A binder for this site on a YlbF family regulator has to solve a problem of mixed chemistry. The largely helical surface sets arginines, histidines and acidic groups beside hydrophobic side chains, so covering its nonpolar patches risks cutting polar groups off from water.

Target sequence: MDVKVVLSSEEIIRGLKHYRRIAKQDLLRAPETDDPEAFRQHAEARRGVYAELSQLAEVKSPDEVAEEALRVYKDLPFVTGSERPEHTEIKGRENALENFFLMIGLEPRVRREARSMRPSLAGAGGPSGAQGDDAAGGLEAG

The starting design is a 64-residue minibinder: MSEELRERLRRVIREIKEESPEYADSLDEIERSPEAINIFLSGINFLPKRLRKELEEIAEEMAR

Predicted complex (target, then binder):
């Protein structure tokens, strides 16, 4: 499936700069939140993704940047509700990638397909949460 | 963009800056285009629903 991005490299870099600034400013807000460390970790993970994509956009075409972002997204494990630091980092990376897809106008079908390829975290089967049922069709976290 | 719409956007920006001054620099960009507003909306995690709706409506009007 080929990805076609209508934004120029300059437009992508400008948008990513804006996202990075917001995530940086989240660090200033973190002390006022209910869980400052988790909030900070989420923002730092987003900043990292935006920085990586910005660097890539300097040397790759918009389509190549989008394809790389999709590749990273497909490898990202699903995480649903967690108090562990590594889960918060994954959620931050997920959020940044999904924001990037939104910015470039990625077709929702392409994003949903990529999301379905993501691995589950090992050992999470037992504490499946309040859902408790195998209603697989309704699970869209992530 | 009409002068009325620009004034409405500036009022919303001012309200956000008063509530969350740490985001003032990010708000400099959002008068530029509806795309900039949408980037701000998707990038921010705390904005009250009322202000989100205002910015969404403004972005839609700017895009017409």
């Amino acid at each position: 499936m080929d990805v076609k991005v209508v934004l120029s490299s300059e437009e992508i870099i400008r948008g990513l700069k804006h996202y990075r600034r917001i995530a940086k400013q989240d660090l200033l807000r973190a002390p006022e939140t209910d869980d400052p460390e988790a909030f900070r970790q989420h923002a730092e993970a987003r900043r990292g993704v935006y920085a990586e994509l910005s660097q890539l956009a300097e040397v790759k075409s918009p389509d190549e940047v989008a394809e790389e972002a999709l590749r990273v997204y497909k490898d990202l494990p699903f995480v649903t509700g967690s108090e562990r630091p590594e889960h918060t980092e994954i959620k931050g990376r997920e959020n940044a990638l999904e924001n990037f897809f939104l910015m470039i106008g990625l077709e929702p079908r392409v994003r949903r397909e990529a999301r379905s390829m993501r691995p589950s975290l090992a050992g999470a089967g037992g504490p499946s949460g309040a859902q408790g049922d195998d209603a697989a069709g309704g699970l869209e976290a992530g | 963009m009409s002068e009325e719409l620009r004034e409405r956007l500036r009022r919303v920006i001012r309200e956000i800056k008063e509530e969350s001054p740490e985001y003032a620099d990010s708000l400099d960009e959002i008068e530029r285009s509806p795309e900039a507003i949408n980037i701000f909306l998707s990038g921010i995690n705390f904005l009250p629903k009322r202000l989100r709706k205002e910015l969404e409506e403004i972005a839609e009007e700017m895009a017409r």

All structures and effects here are computed, with each verdict coming from a prediction and none from an assay. Each mutant makes one substitution in the binder and is compared with the baseline, the best design so far.

## Mutant 1: F40->M

Problem: What happens when F40->M puts a flexible side chain in the binder's third helix?

Solution: Computed binding goes down. Binder F40 rests against target I22, whereas the methionine mutant cannot be placed reliably. A rigid ring may suit this hydrophobic spot better.

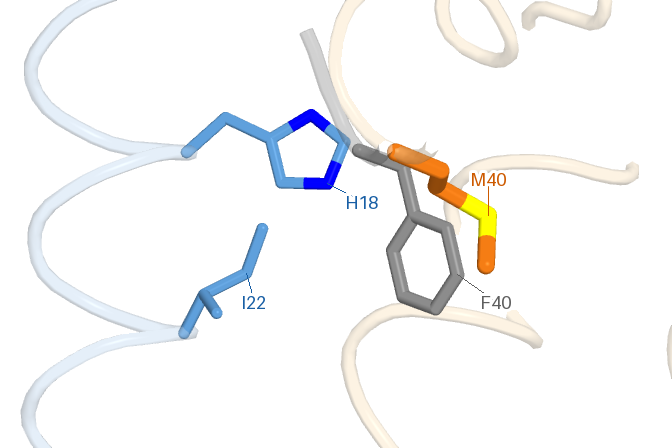
F40->M is overlaid on the baseline pose near target H18 and I22, with the old side chain gray, the new one orange and target residues blue. Only one of the repeated predictions is pictured each time, with dashes for its possible hydrogen bonds; the text goes by what most predictions agree on, which may be fewer bonds.

## Mutant 2: N45->E

Problem: How does a negative charge fare in a binder loop, through N45->E?

Solution: It is expected to hurt. Binder N45 only grazes target H42, R46 and N95. The mutant has no dependable bound arrangement, so the cause is unclear.

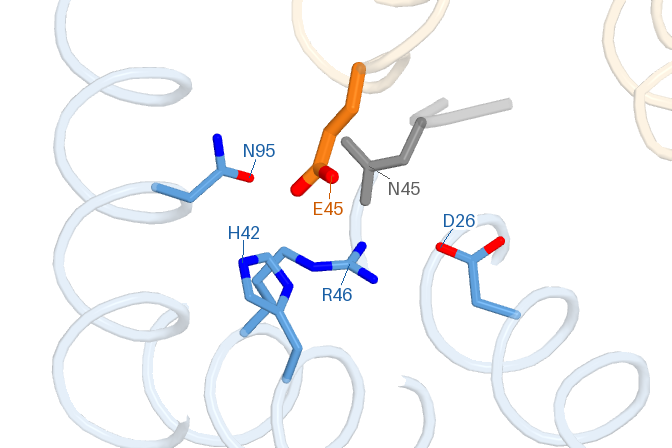
N45->E is shown with target D26, H42, R46 and N95.

## Mutant 3: S26->F

Problem: What does S26->F do in the binder's second helix?

Solution: It is expected to reduce affinity. Binder S26 hydrogen-bonds to target Q25, and no convincing complex emerges with phenylalanine. The missing hydroxyl or the added bulk could be responsible.

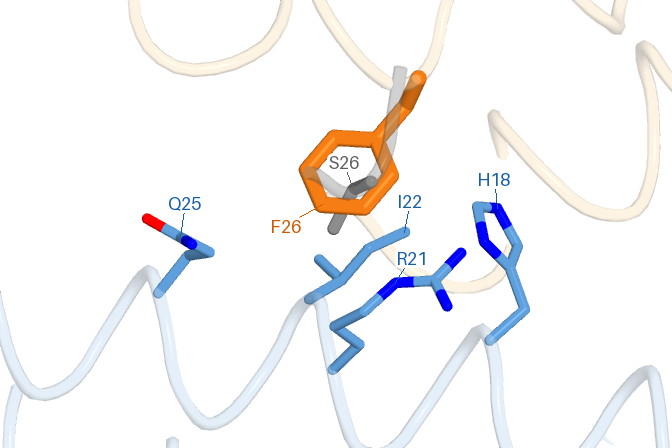
S26->F appears beside target H18, R21, I22 and Q25.

## Mutant 4: S20->L

Problem: S20->L makes a binder loop more hydrophobic. What follows?

Solution: Computed binding goes up sharply, and L20 joins the baseline. Serine hardly reaches target R29, while leucine packs against it, probably using the nonpolar stretch of the arginine side chain. Meanwhile, binder E29 trades its contact with target H18 for a salt bridge to target R21.

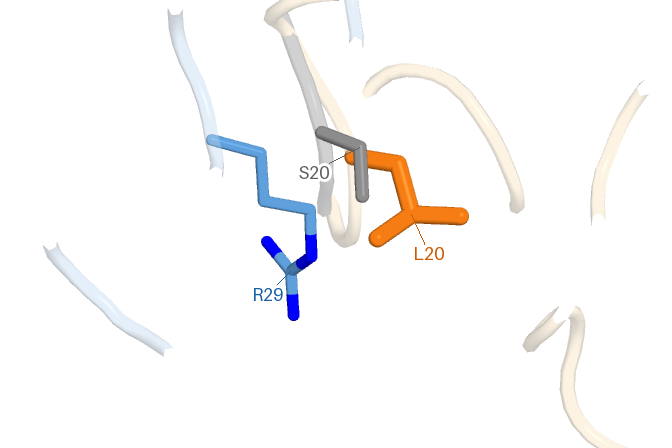
S20->L is shown beside target R29.

## Mutant 5: K53->R

Problem: Does K53->R, which keeps the charge in the binder's fourth helix, matter?

Solution: It is expected to help, and R53 is carried forward. Neither residue contacts the target consistently. Binder E29 returns from target R21 to H18, and binder F46 loses contact with target F39, but these shifts do not explain the gain.

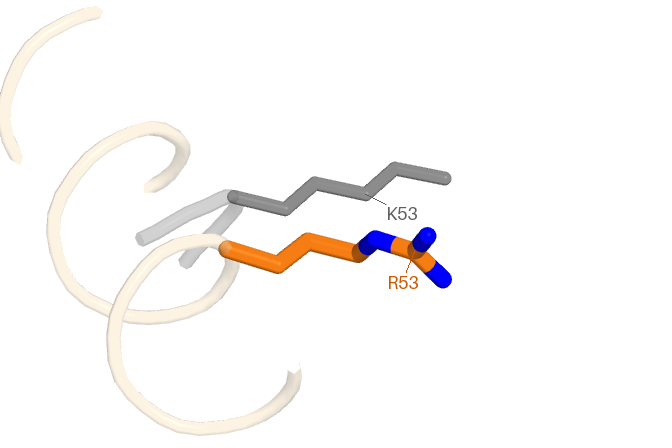
K53->R is shown with no target residue close enough to draw.

## Mutant 6: E22->Y

Problem: What comes of exchanging a loop acid for an aromatic residue, E22->Y?

Solution: The mutant is expected to be a much weaker binder. Binder E22 lies against target L28 and R29 and forms a salt bridge with the latter. Tyrosine keeps the packing and adds hydrogen bonds to target E32 and, through the backbone, Q25. The lost charge pair apparently outweighs these gains and other new polar contacts.

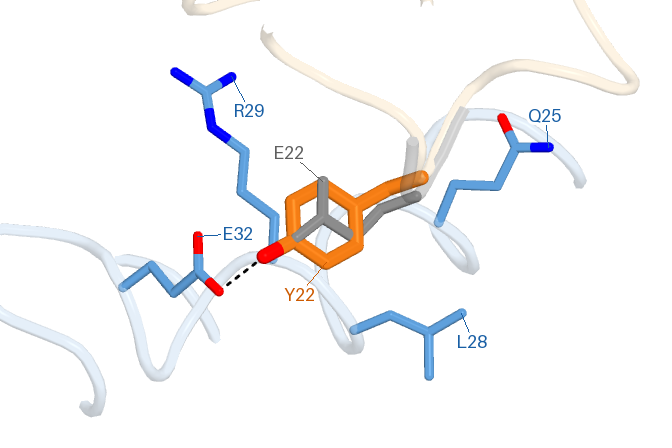
E22->Y appears with target Q25, L28, R29 and E32.

## Mutant 7: Y23->T

Problem: Y23->T keeps a hydroxyl on a smaller loop residue. How does it fare?

Solution: Computed binding drops steeply. Binder Y23 packs against target Q25, D26 and R29 and hydrogen-bonds to D26. With threonine the binder's placement is uncertain, and the short side chain probably cannot span those partners.

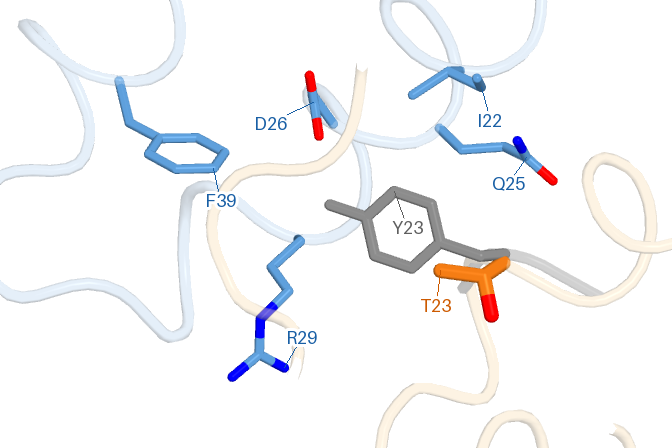
Y23->T is overlaid on the baseline pose near target I22, Q25, D26, R29 and F39.

## Mutant 8: N45->E

Problem: What does N45->E do in a baseline carrying L20 and R53?

Solution: It is again expected to reduce affinity. Asparagine skims target D26, H42, R46 and N95, whereas glutamate settles against target F39. Binder S26 and E29 also gain polar contacts, so the contacts offer no clear reason for the decline.

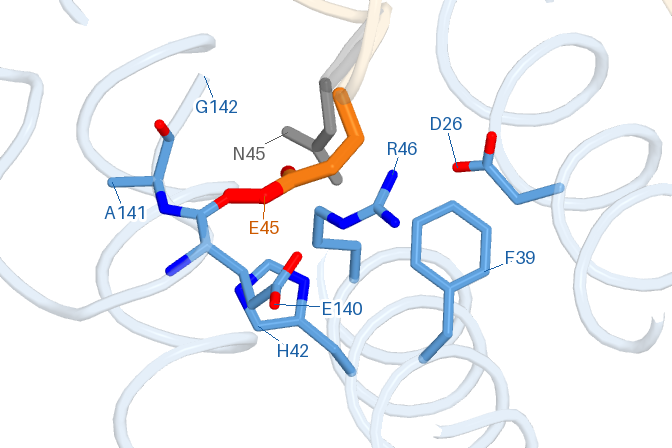
N45->E is shown with target residues including D26, F39, H42 and R46.

## Mutant 9: E22->F

Problem: How does a ring without a hydroxyl, E22->F, perform in the loop?

Solution: It is expected to hurt badly. Phenylalanine cannot make the salt bridge to target R29, and no reliable complex is predicted. Both aromatic replacements fare poorly, suggesting that the negative charge matters, although bulk may contribute.

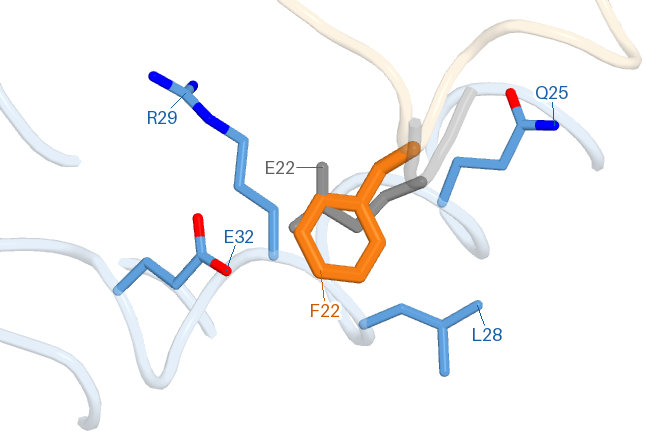
E22->F appears with target Q25, L28, R29 and E32.

## Mutant 10: A36->Y

Problem: What is the effect of A36->Y, which enlarges a loop residue before the binder's third helix?

Solution: It is expected to enhance affinity, and Y36 enters the baseline. Alanine only brushes target H18, while tyrosine lies against both R14 and H18. Aromatic rings pair well with the flat groups of arginine and histidine, a plausible source of the gain. Binder F46 also regains contact with target F39.

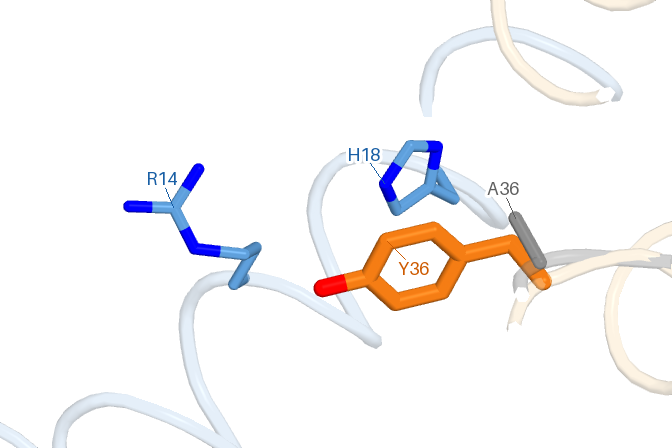
A36->Y is shown beside target R14 and H18.

## Mutant 11: F40->I

Problem: How does a branched hydrophobic residue, F40->I, compare in the third helix?

Solution: Computed binding falls a long way. Isoleucine scarcely reaches target I22, on which phenylalanine rests. Binder Y23 and I44 pick up contact with I22, but binder D25 and S26 lose backbone hydrogen bonds to target Q25. As with methionine, hydrophobicity alone seems insufficient.

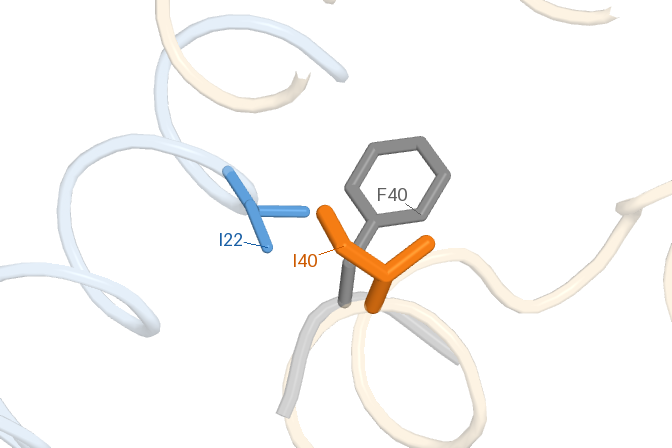
F40->I is shown beside target I22.

## Mutant 12: N45->E

Problem: With binder Y36 in place, what does N45->E do?

Solution: Predicted binding is about the same, so the baseline stays. Glancing contacts with target H42, R46, N95 and L139 give way to packing on target F39, and binder E29 gains a hydrogen bond to target H18. The cost of this substitution seems to depend on the surrounding sequence.

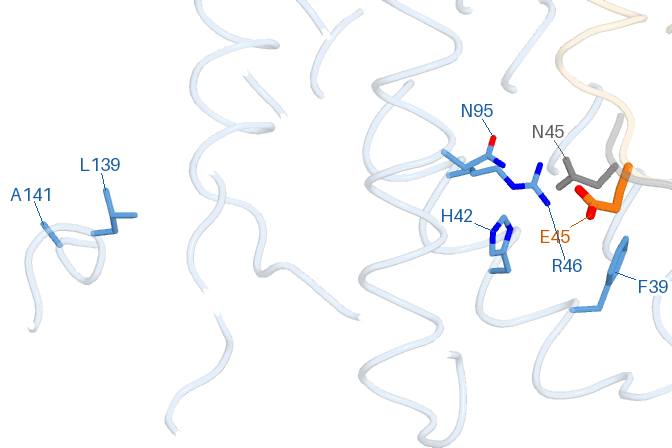
N45->E appears with target residues including F39, H42, R46 and N95.

## Mutant 13: N45->D

Problem: What about a shorter acid in that loop, N45->D?

Solution: Computed binding holds level. Aspartate also exchanges asparagine's faint contacts for packing on target F39, without forming a salt bridge to nearby target R46.

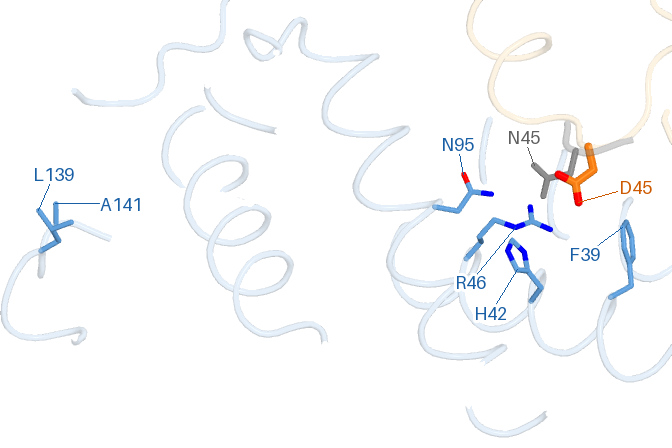
N45->D appears with target residues including F39, H42, R46 and N95.

## Mutant 14: E19->M

Problem: E19->M removes a charge from the binder's first helix. What results?

Solution: Little change in affinity is expected. Binder E19 only grazes target R29, and methionine finds no lasting partner. Binder E22 loses its salt bridge to R29 here, a caution against attributing the value of E22 to that bond alone.

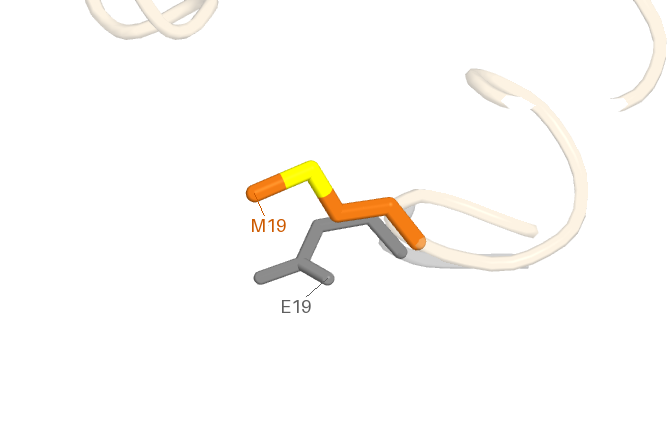
E19->M is shown with no target residue close enough to draw.

## Mutant 15: E29->L

Problem: How does the hydrophobic substitution E29->L fare in the second helix?

Solution: It is expected to reduce affinity greatly. Glutamate contacts target H18, and leucine contacts both H18 and R21, but the binder shifts. Binder D25 loses its backbone hydrogen bond to target Q25, and binder I39 parts from target H18. The local gain appears to cost the wider fit.

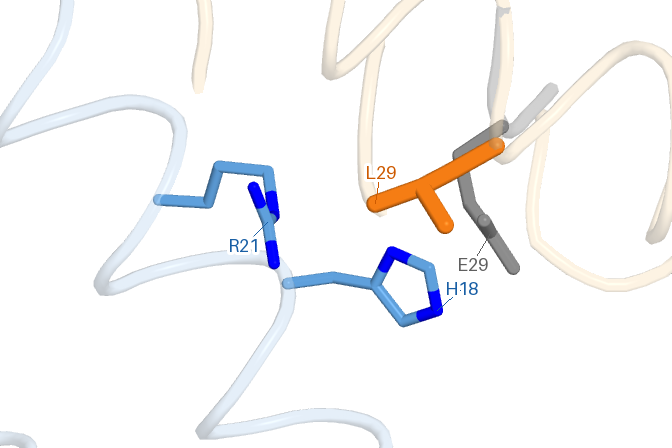
E29->L is shown beside target H18 and R21.

## Mutant 16: I39->W

Problem: What does the larger side chain of I39->W do in the third helix?

Solution: A far weaker binder is expected. Binder I39 nestles among target G15, H18, Y19 and M103. Tryptophan reaches target R14 but gives up Y19, which suggests that its broad ring fits this patch poorly.

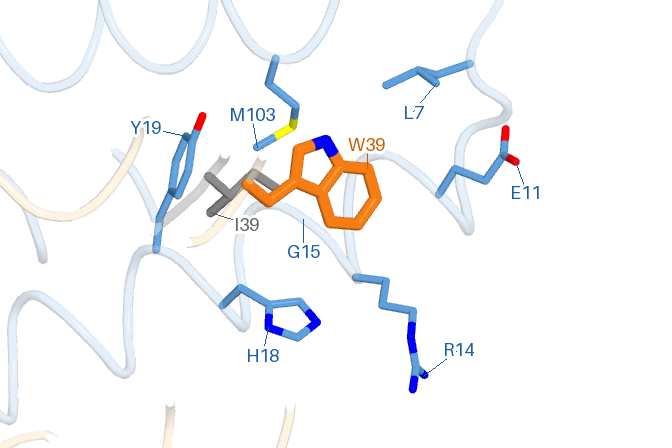
I39->W appears with target residues including R14, G15, H18, Y19 and M103.

## Mutant 17: N45->S

Problem: How does a small, neutral loop residue, N45->S, compare?

Solution: Computed binding is essentially unchanged. Serine, like the acids, replaces asparagine's marginal contacts with packing on target F39, a contact that seems to offer no net benefit from this position.

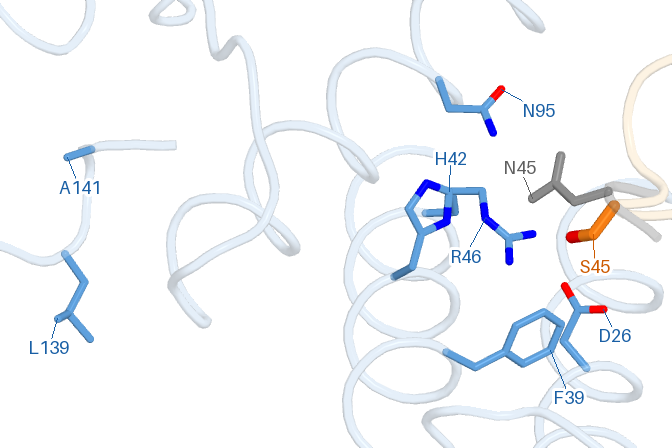
N45->S appears with target residues including F39, H42, R46 and N95.

## Mutant 18: F46->Y

Problem: F46->Y adds a hydroxyl to a ring in the same loop. Does it matter?

Solution: It is expected neither to help nor to hurt. Binder F46 packs against target F39 and L139, whereas tyrosine merely brushes target R29. That packing therefore looks dispensable.

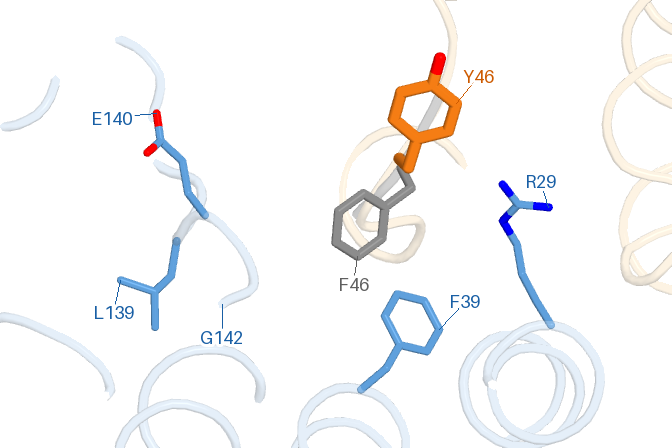
F46->Y is shown with target residues including R29, F39 and L139.

## Mutant 19: A24->K

Problem: What follows when A24->K adds a positive charge to the second helix?

Solution: Predicted affinity stays about where it is, and A24 is retained. Both side chains hardly meet target Q25, so the charge probably sits outside the main interface.

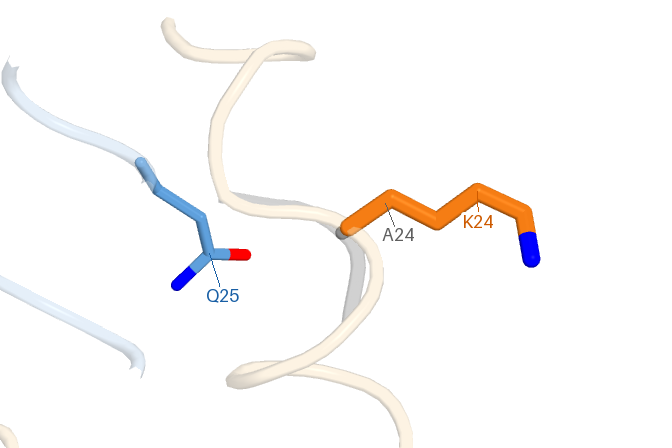
A24->K is shown beside target Q25.

## What the target wants

The best design combines S20->L, K53->R and A36->Y, and is expected to be a much stronger binder than the start.

Final sequence: MSEELRERLRRVIREIKEELPEYADSLDEIERSPEYINIFLSGINFLPKRLRRELEEIAEEMAR

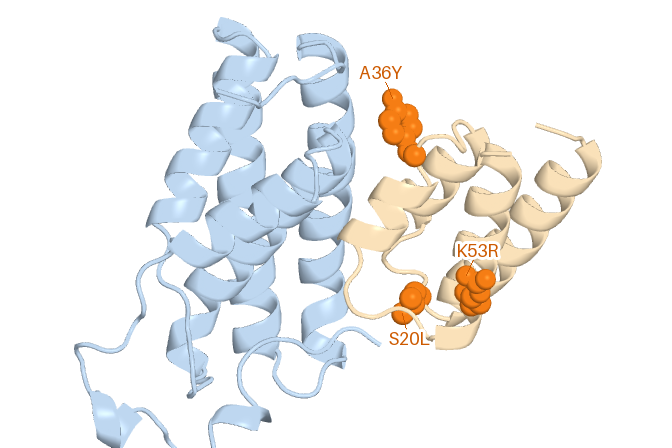
The final complex shows the target in pale blue and the binder in pale orange, with side chains that differ from the start as orange spheres.

Around target R29, the predictions favor a hydrophobic leucine at binder position 20, glutamate at 22, and a tyrosine at 23 that also hydrogen-bonds to target D26. Binder D25 and the small, polar S26 supply hydrogen bonds to target Q25. Around target H18, the preferred binder residues are acidic E29, aromatic Y36 and compact, branched I39, with the ring of binder F40 covering target I22. Binder S42 hydrogen-bonds to target Y19 and N99, though no mutant tests it, and binder R53 is favored for reasons the contacts do not reveal.

The predictions disfavor aromatic rings at binder positions 22, 26 and 39, leucine at 29, and removal of the rings at 23 and 40. The substitutions tried at 19, 24, 45 and 46 bring no gain, and glutamate at 45 can hurt. Added packing is most promising where a small residue falls just short of target arginine or histidine, as at binder positions 20 and 36.